How does a binder grip a surface made of helix and loop, where much of what is on offer is backbone? This site on a Bacillus winged helix-turn-helix transcriptional regulator mixed small alanines, a proline and aromatic rings with scattered charges. A nanobody had to cover the nonpolar parts while finding partners for the polar groups it took out of water. Every structure and effect on binding below was computed rather than measured, so each is best read as a plausible guess.

The target sequence: MTDIYRALADPHRRRILQMLSQHERTQSDLVAAFPISQPAIKKHIAILKEEELIEERRQGKFVFYRLNEKVYQYHFEKLKHEMELVLDDKLGRLKNYLEKGE

The starting nanobody: QVQLQESGGGLVQAGGSLRLSCAASGNFRRIGSMGWYRQAPGKERELVAGIISDGFTEYADSVKGRFTISRDNAKNTVYLQMNSLKPEDTAVYYCAVKALLSPDPPEVYAYWGQGTQVTVSS

This is the structural model for those sequences.
């Protein structure tokens, strides 16, 4: 069961994704960037990893994270489609109103 | 080591304004996030406002719309503009900064200022 909407609801997690869209970053870079606690940042990272929005790689003593662009794009297009369905509903209701001449 | 120089506190009437500043200096690779916490008598220290190096900000609900945080990355200095002050804003305000010190692996440390008293009289 996907939790993509939960994963994207938190502004810190959205900010992490934006930072990673620029380039790959270390765990220390992410921890240092936010005023919240280190365990809180690590929890955000874990949530993003579980949803495969980010990928981890290790190189020596460093842990690197990068945006999983394919997964991100997939969810973006899915949300865009769902929003378009809502708009079509609103336009349908307006059309029905106008057609009844009321 | 990182040293924090705080300034700008004091006594002000309700409805008034104060501006806090905090400059970080010392031996570090990079300053990360900067911000303010506050602690009123008998209460736990709470985050008031924070700002990251690219300008993203966050605020406690109780100060949104009244306080503005900003930073000057060239000076490693963070500012808190406090407007429309209320007696409940009375507290000791602590500057807090995260810094990356070592290069391999980089370690992140949090540094705290000594605190600046802000008193808002009714």

Numbering runs sequentially along each chain, not by an antibody scheme. In the binder's CDR3 loop, Lys98 hydrogen-bonded to the target backbone at Val31, Phe34 and Ile36, while Leu100 and Val108 lay against the target helix bearing Ser28 and Ala32. In CDR1, Arg30 formed a salt bridge with target Asp29, and framework Tyr37 bonded to the backbone of target Pro35. Each step modified the best design so far, the incumbent, and was judged against it.

Carrying Pro103Ser, the binder was predicted to attach about as firmly as before. This CDR3 proline only grazed target Phe62, and serine found no lasting contact, so there seemed little to lose or gain. The starting design remained the incumbent.

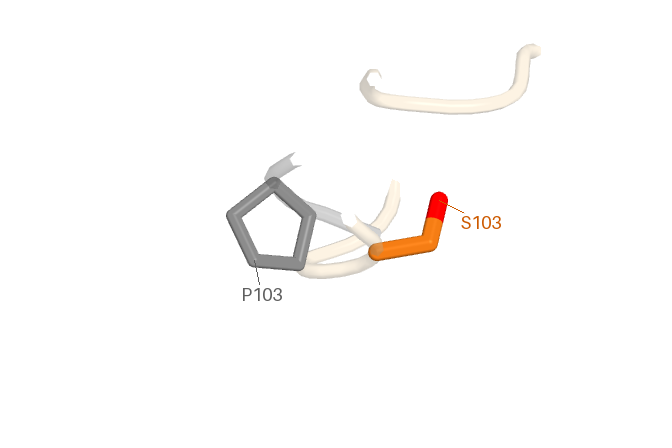
Pro103Ser, with the old binder overlaid on the new pose, the old side chain gray and the new one orange; target residues, blue in other close-ups, are too distant to appear. The close-ups each come from a single predicted structure, whose polar contacts are dashed; only those that persist from model to model count as bonds in the text.

Predicted affinity following Ser33Ala, in CDR1, was maintained. The position kept its backbone-to-backbone hydrogen bond with target Ala32, which needs no hydroxyl, and its packing shifted from target Ala33 and Phe34 to Phe34 and Pro35. Binder Leu100 lost touch with target Ser28. Serine stayed.

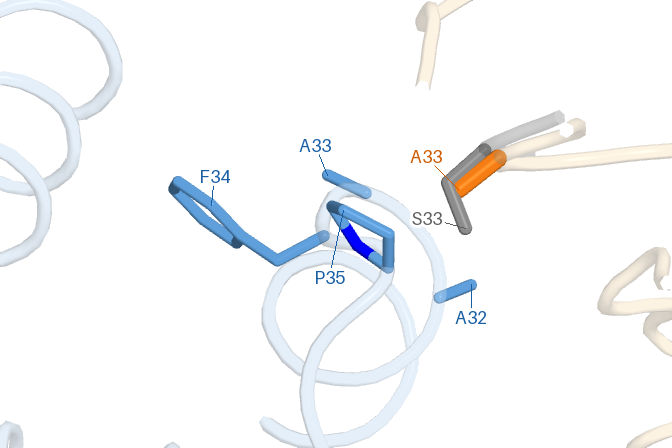
Ser33Ala beside target Ala32, Ala33, Phe34 and Pro35.

Asp54Tyr and Phe56Trp together in CDR2 sent modelled binding down. Asp54 had brushed target Met19, and Phe56 had rested on target Arg15. The variant could not be placed reliably, so contacts could not show which enlargement was responsible. The pair was dropped.

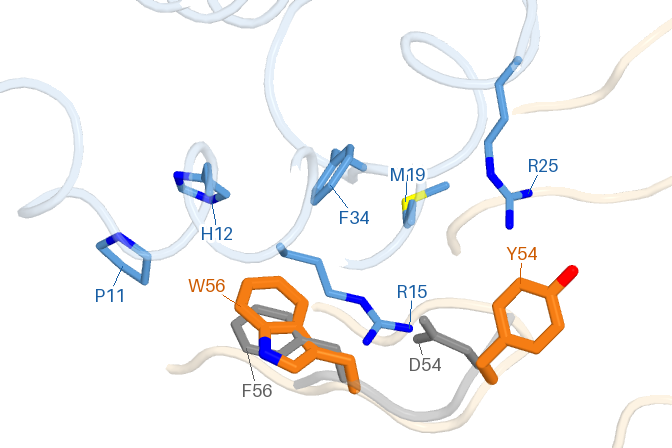
Asp54Tyr and Phe56Trp with target Pro11, His12, Arg15, Met19, Arg25 and Phe34.

With Leu100Thr, the binder was expected to hold far less firmly. Leucine had covered target Ser28 and Ala32, and the variant had no trustworthy pose. Threonine, shorter and more polar, probably made a poor cover for that face of the helix.

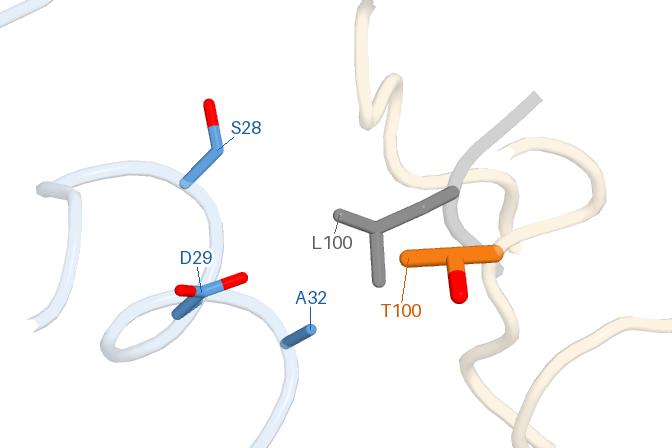
Leu100Thr near target Ser28, Asp29 and Ala32.

Computed affinity decreased after Pro103Ile, and the binder's placement became uncertain. Proline's faint contact with target Phe62 hardly explained this. Since serine had been tolerated, the trouble may have been isoleucine's bulk more than the loss of the ring.

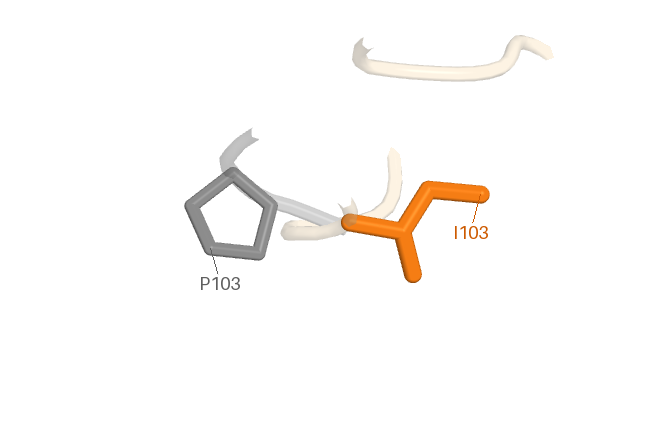
Pro103Ile overlaid on the earlier design's pose, with no target residue near enough to draw.

Pro103Arg also lowered predicted binding and left no dependable pose. A long, charged side chain had now fared like a branched, oily one, suggesting that this part of CDR3 preferred compact residues. Proline stayed.

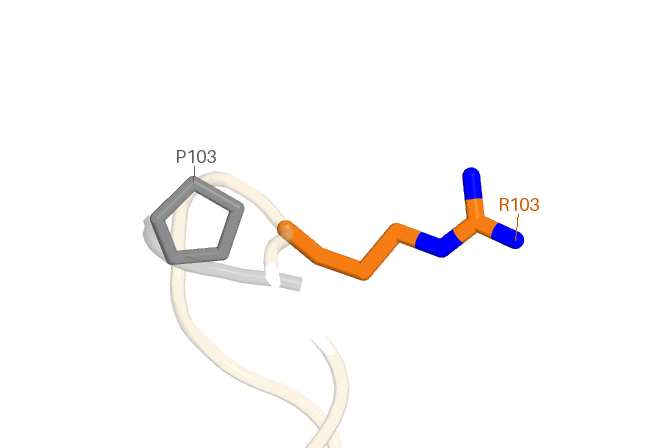
Pro103Arg superimposed on the earlier design's pose, with no target residue in range.

Bearing Gly32Val and Ser33Ala in CDR1, the binder was predicted to attach far more weakly, with no settled placement. Binder Gly32 had skimmed target Ala32, right beside the backbone bond made by Ser33. Because Ser33Ala alone had been neutral, valine was the likelier cause, perhaps crowding a close approach or restricting a bend that glycine allowed.

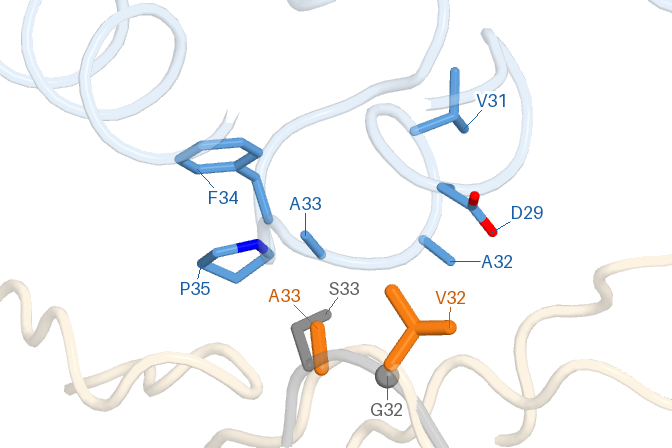
Gly32Val and Ser33Ala laid onto the earlier design's pose, with target Asp29 and Val31 through Pro35.

Modelled affinity fell steeply following Lys98Phe, and no convincing pose emerged. Lysine had packed against target Ala32 and bonded to the backbone of Val31, Phe34 and Ile36, where the helix gives way to a loop. An ammonium group suits the carbonyl oxygens exposed at such a spot, whereas a phenyl ring cannot donate those hydrogen bonds.

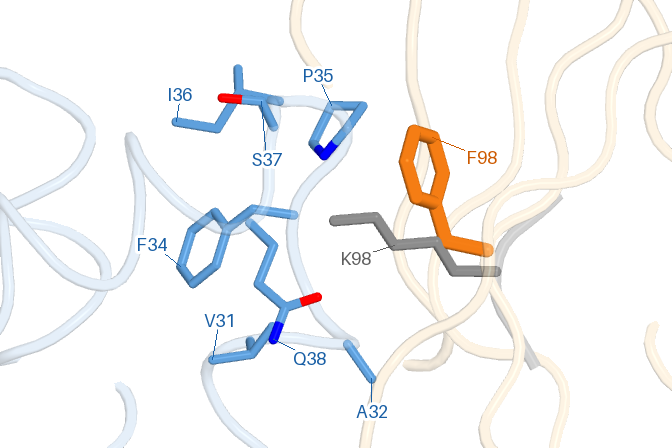
Lys98Phe among target Val31, Ala32 and Phe34 through Gln38.

Phe56Ile with Lys98Arg drove predicted binding far down, leaving the new contacts unresolved. Isoleucine removed the ring that had lain on target Arg15. Arginine kept the positive charge, but its broad, flat tip may not have fitted the target backbone as lysine did. Either replacement could have been responsible.

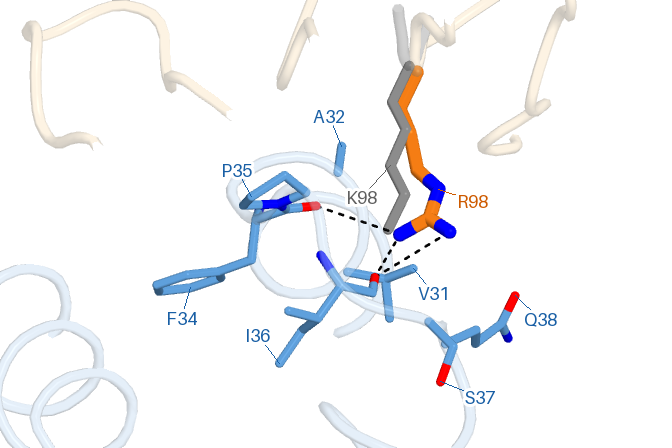
Lys98Arg among target Val31, Ala32 and Phe34 through Gln38.

Carrying Ile52Ala and Glu58Ser in CDR2, the binder was expected to hold about as firmly as the incumbent. Packing on target Ala33 dwindled, and the hydrogen bond to target His12 gave way to glancing contact with His12 and Pro35. Binder Leu100 also slipped off target Ser28. These contacts appeared dispensable here, but the pair brought no advantage and was not kept.

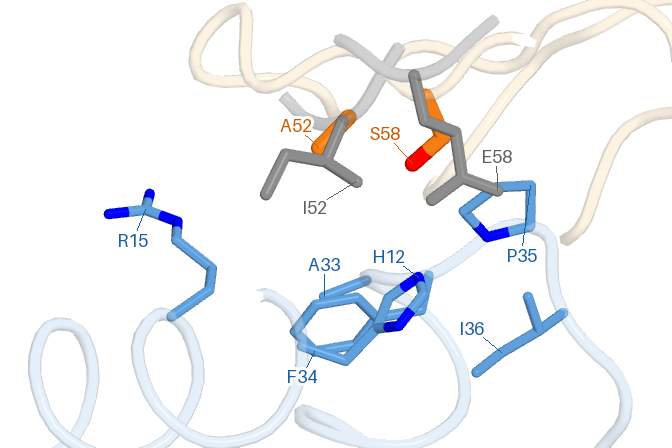
Ile52Ala and Glu58Ser with target His12, Arg15 and Ala33 through Ile36.

Computed affinity dropped sharply after Gly32Glu and Phe56Val, with no reliable pose. Again the glycine next to target Ala32 had gained a side chain, and again the ring facing target Arg15 was gone. Both were plausible costs, and this step could not separate them.

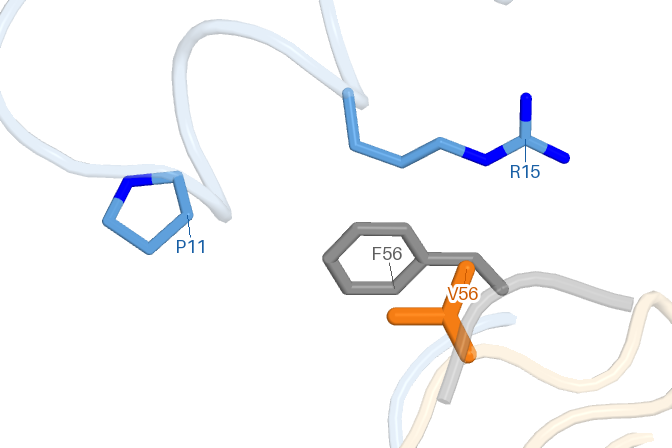
Phe56Val beside target Pro11 and Arg15.

Ser33Tyr with Lys98Thr reduced modelled binding and left the placement in doubt. Threonine was probably too short to reach the target backbone that lysine had bonded, and tyrosine may have been too large for serine's place against target Ala33 and Phe34. Neither was carried forward.

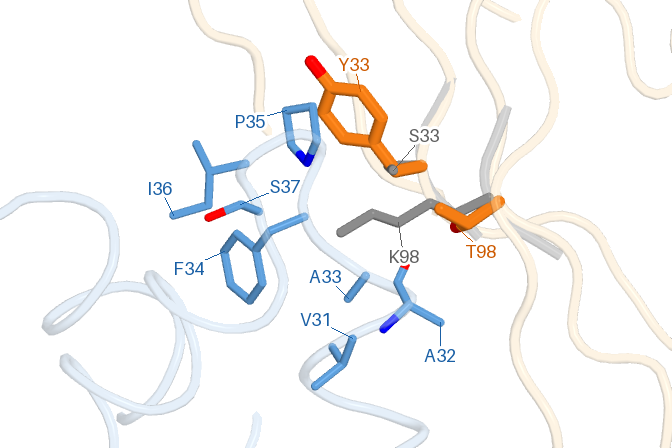
Ser33Tyr and Lys98Thr overlaid on the earlier design's pose, with target Val31 through Ser37.

With Asp104Leu in CDR3, the binder was predicted to attach less firmly. Aspartate had leaned on target Phe62, and leucine might seem a more natural neighbour for an aromatic ring. Yet the variant found no secure pose, and the old contact did not explain why.

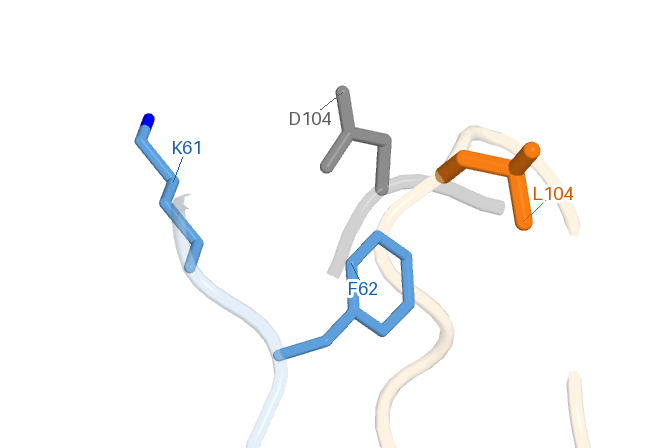
Asp104Leu near target Lys61 and Phe62.

Predicted affinity increased following Phe56Trp alone. Where phenylalanine had packed only on target Arg15, tryptophan also reached Pro11, His12 and Phe34, its larger ring system apparently spanning more of the surface. This variant became the incumbent, and it implicated Asp54Tyr in the earlier loss when the two were paired.

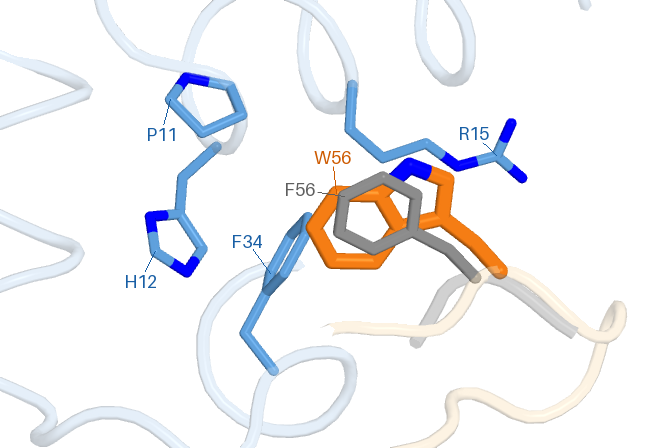
Phe56Trp against target Pro11, His12, Arg15 and Phe34.

Asp54Thr and Asp104Asn took computed binding below the new incumbent. With tryptophan in place, binder Asp54 had formed a salt bridge to target Arg15, which threonine reduced to a hydrogen bond. Asn104 lost steady contact with target Phe62, and binder Lys98 stopped packing on target Phe34. Either lost charge might have mattered, and both aspartates stayed.

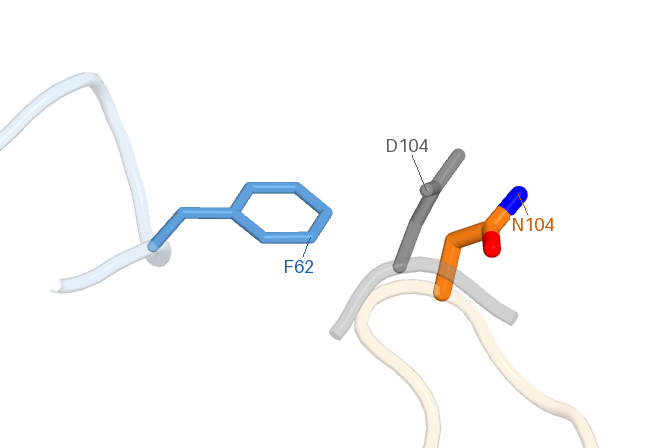
Asp104Asn with target Phe62.

Carrying Pro105Asp in CDR3, the binder was expected to attach more firmly. Proline had packed on target Lys61 and Phe62, whereas aspartate scarcely met Phe62. The gains came next door: binder Asp104 made a backbone hydrogen bond to target Lys61, and binder Pro106 settled against that lysine. Packing of Asp104 on target Phe62 and of Lys98 on target Phe34 was lost. Removing a rigid proline may have let the loop seat better, with a negative charge perhaps welcome near the target's lysine. The replacement joined Trp56 in the incumbent.

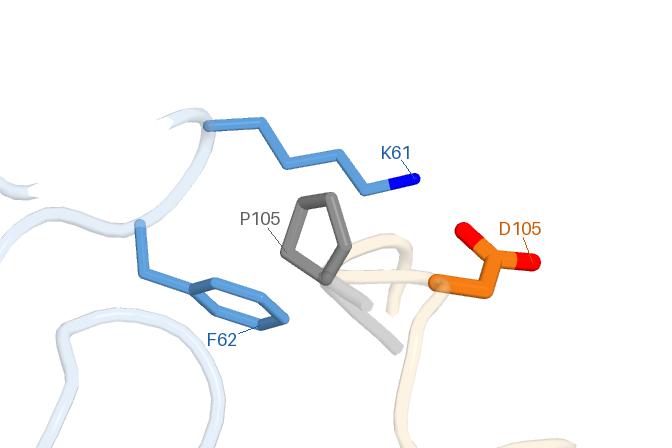
Pro105Asp beside target Lys61 and Phe62.

Modelled affinity rose after Ile52Ala and Ala110Glu. Alanine traded isoleucine's packing on target Ala33 for light contact with Ala33 and Arg15, while position 110 in CDR3 had no steady target contact before or after. Binder Ser33 gained a hydrogen bond to the backbone of target Ala32, and binder Trp56 drew away from target Pro11 and His12. These shifts did not clearly explain the gain or assign it to either replacement. Both were carried forward.

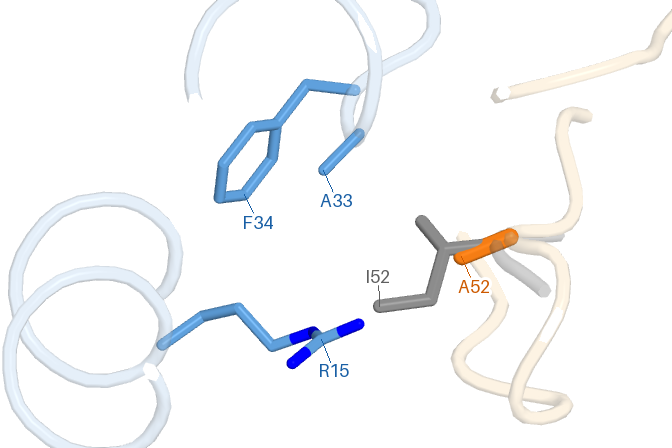
Ile52Ala with target Arg15, Ala33 and Phe34.

Glu58Ser with Pro106Thr pushed predicted binding far below the incumbent. Serine gave up glutamate's hydrogen bond and packing with target His12 and merely grazed Pro35. Threonine preserved proline's backbone bond to target Ser28 and its packing on Lys61 and Phe62. Glu58Ser had been tolerated in an earlier pairing, so perhaps the His12 contact now mattered more, or proline's stiffness had been supporting CDR3. The pair was set aside.

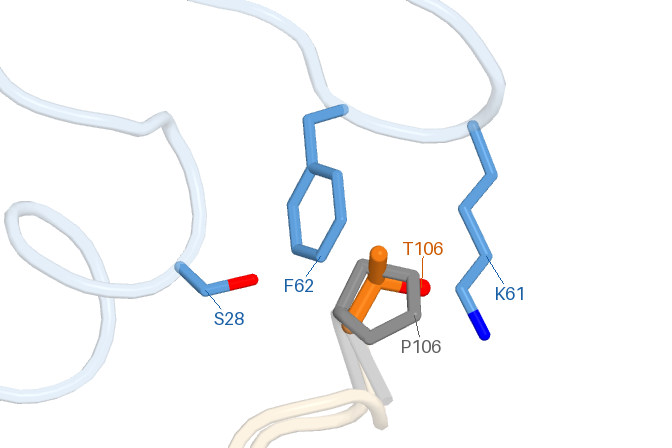
Pro106Thr near target Ser28, Lys61 and Phe62.

With Leu100Ile, the binder was predicted to hold about equally well. Isoleucine kept the packing on target Ala32 and added Ser28. Set against the large loss with threonine, this suggested that nonpolar bulk mattered more than the position of the branch. Leucine stayed.

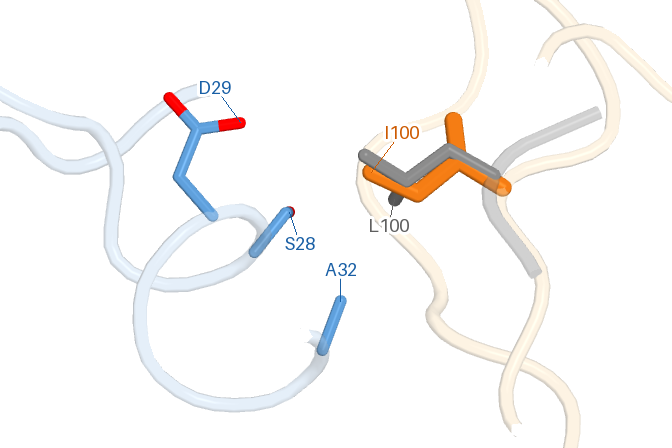
Leu100Ile against target Ser28, Asp29 and Ala32.

The best design overall carried Ile52Ala, Phe56Trp, Pro105Asp and Ala110Glu, and was predicted to bind far better than the start.

Its sequence: QVQLQESGGGLVQAGGSLRLSCAASGNFRRIGSMGWYRQAPGKERELVAGIASDGWTEYADSVKGRFTISRDNAKNTVYLQMNSLKPEDTAVYYCAVKALLSPDDPEVYEYWGQGTQVTVSS

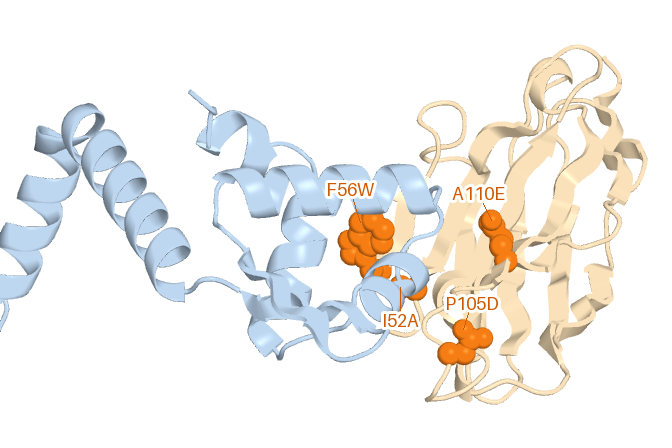
The whole final complex, with the target pale blue, the binder pale orange and the side chains that differ from the start as orange spheres.

The predictions favored a binder that engaged the target's backbone where helix turned to loop, from Val31 to Ile36. On the binder, that meant lysine at 98, a small residue at 33 and probably glycine at 32, with leucine or isoleucine at 100 covering the helix. Binder Arg30, Tyr37 and Val108 also contributed contacts, though they were never varied. Around target Arg15, the preferred partners were tryptophan at 56 and aspartate at 54, with Glu58 reaching target His12. Near target Lys61 and Phe62, the favored CDR3 stretch was Asp104, Asp105 and Pro106. Binder Ala52 and Glu110 were supported only as a pair.

The clearest things to avoid in the binder, by these predictions, were phenylalanine at 98, threonine at 100, large side chains at 103 and leucine at 104. Every variant that replaced Lys98 or Gly32, or removed the aromatic ring at 56, also had weaker predicted binding, although most of that evidence came from paired replacements.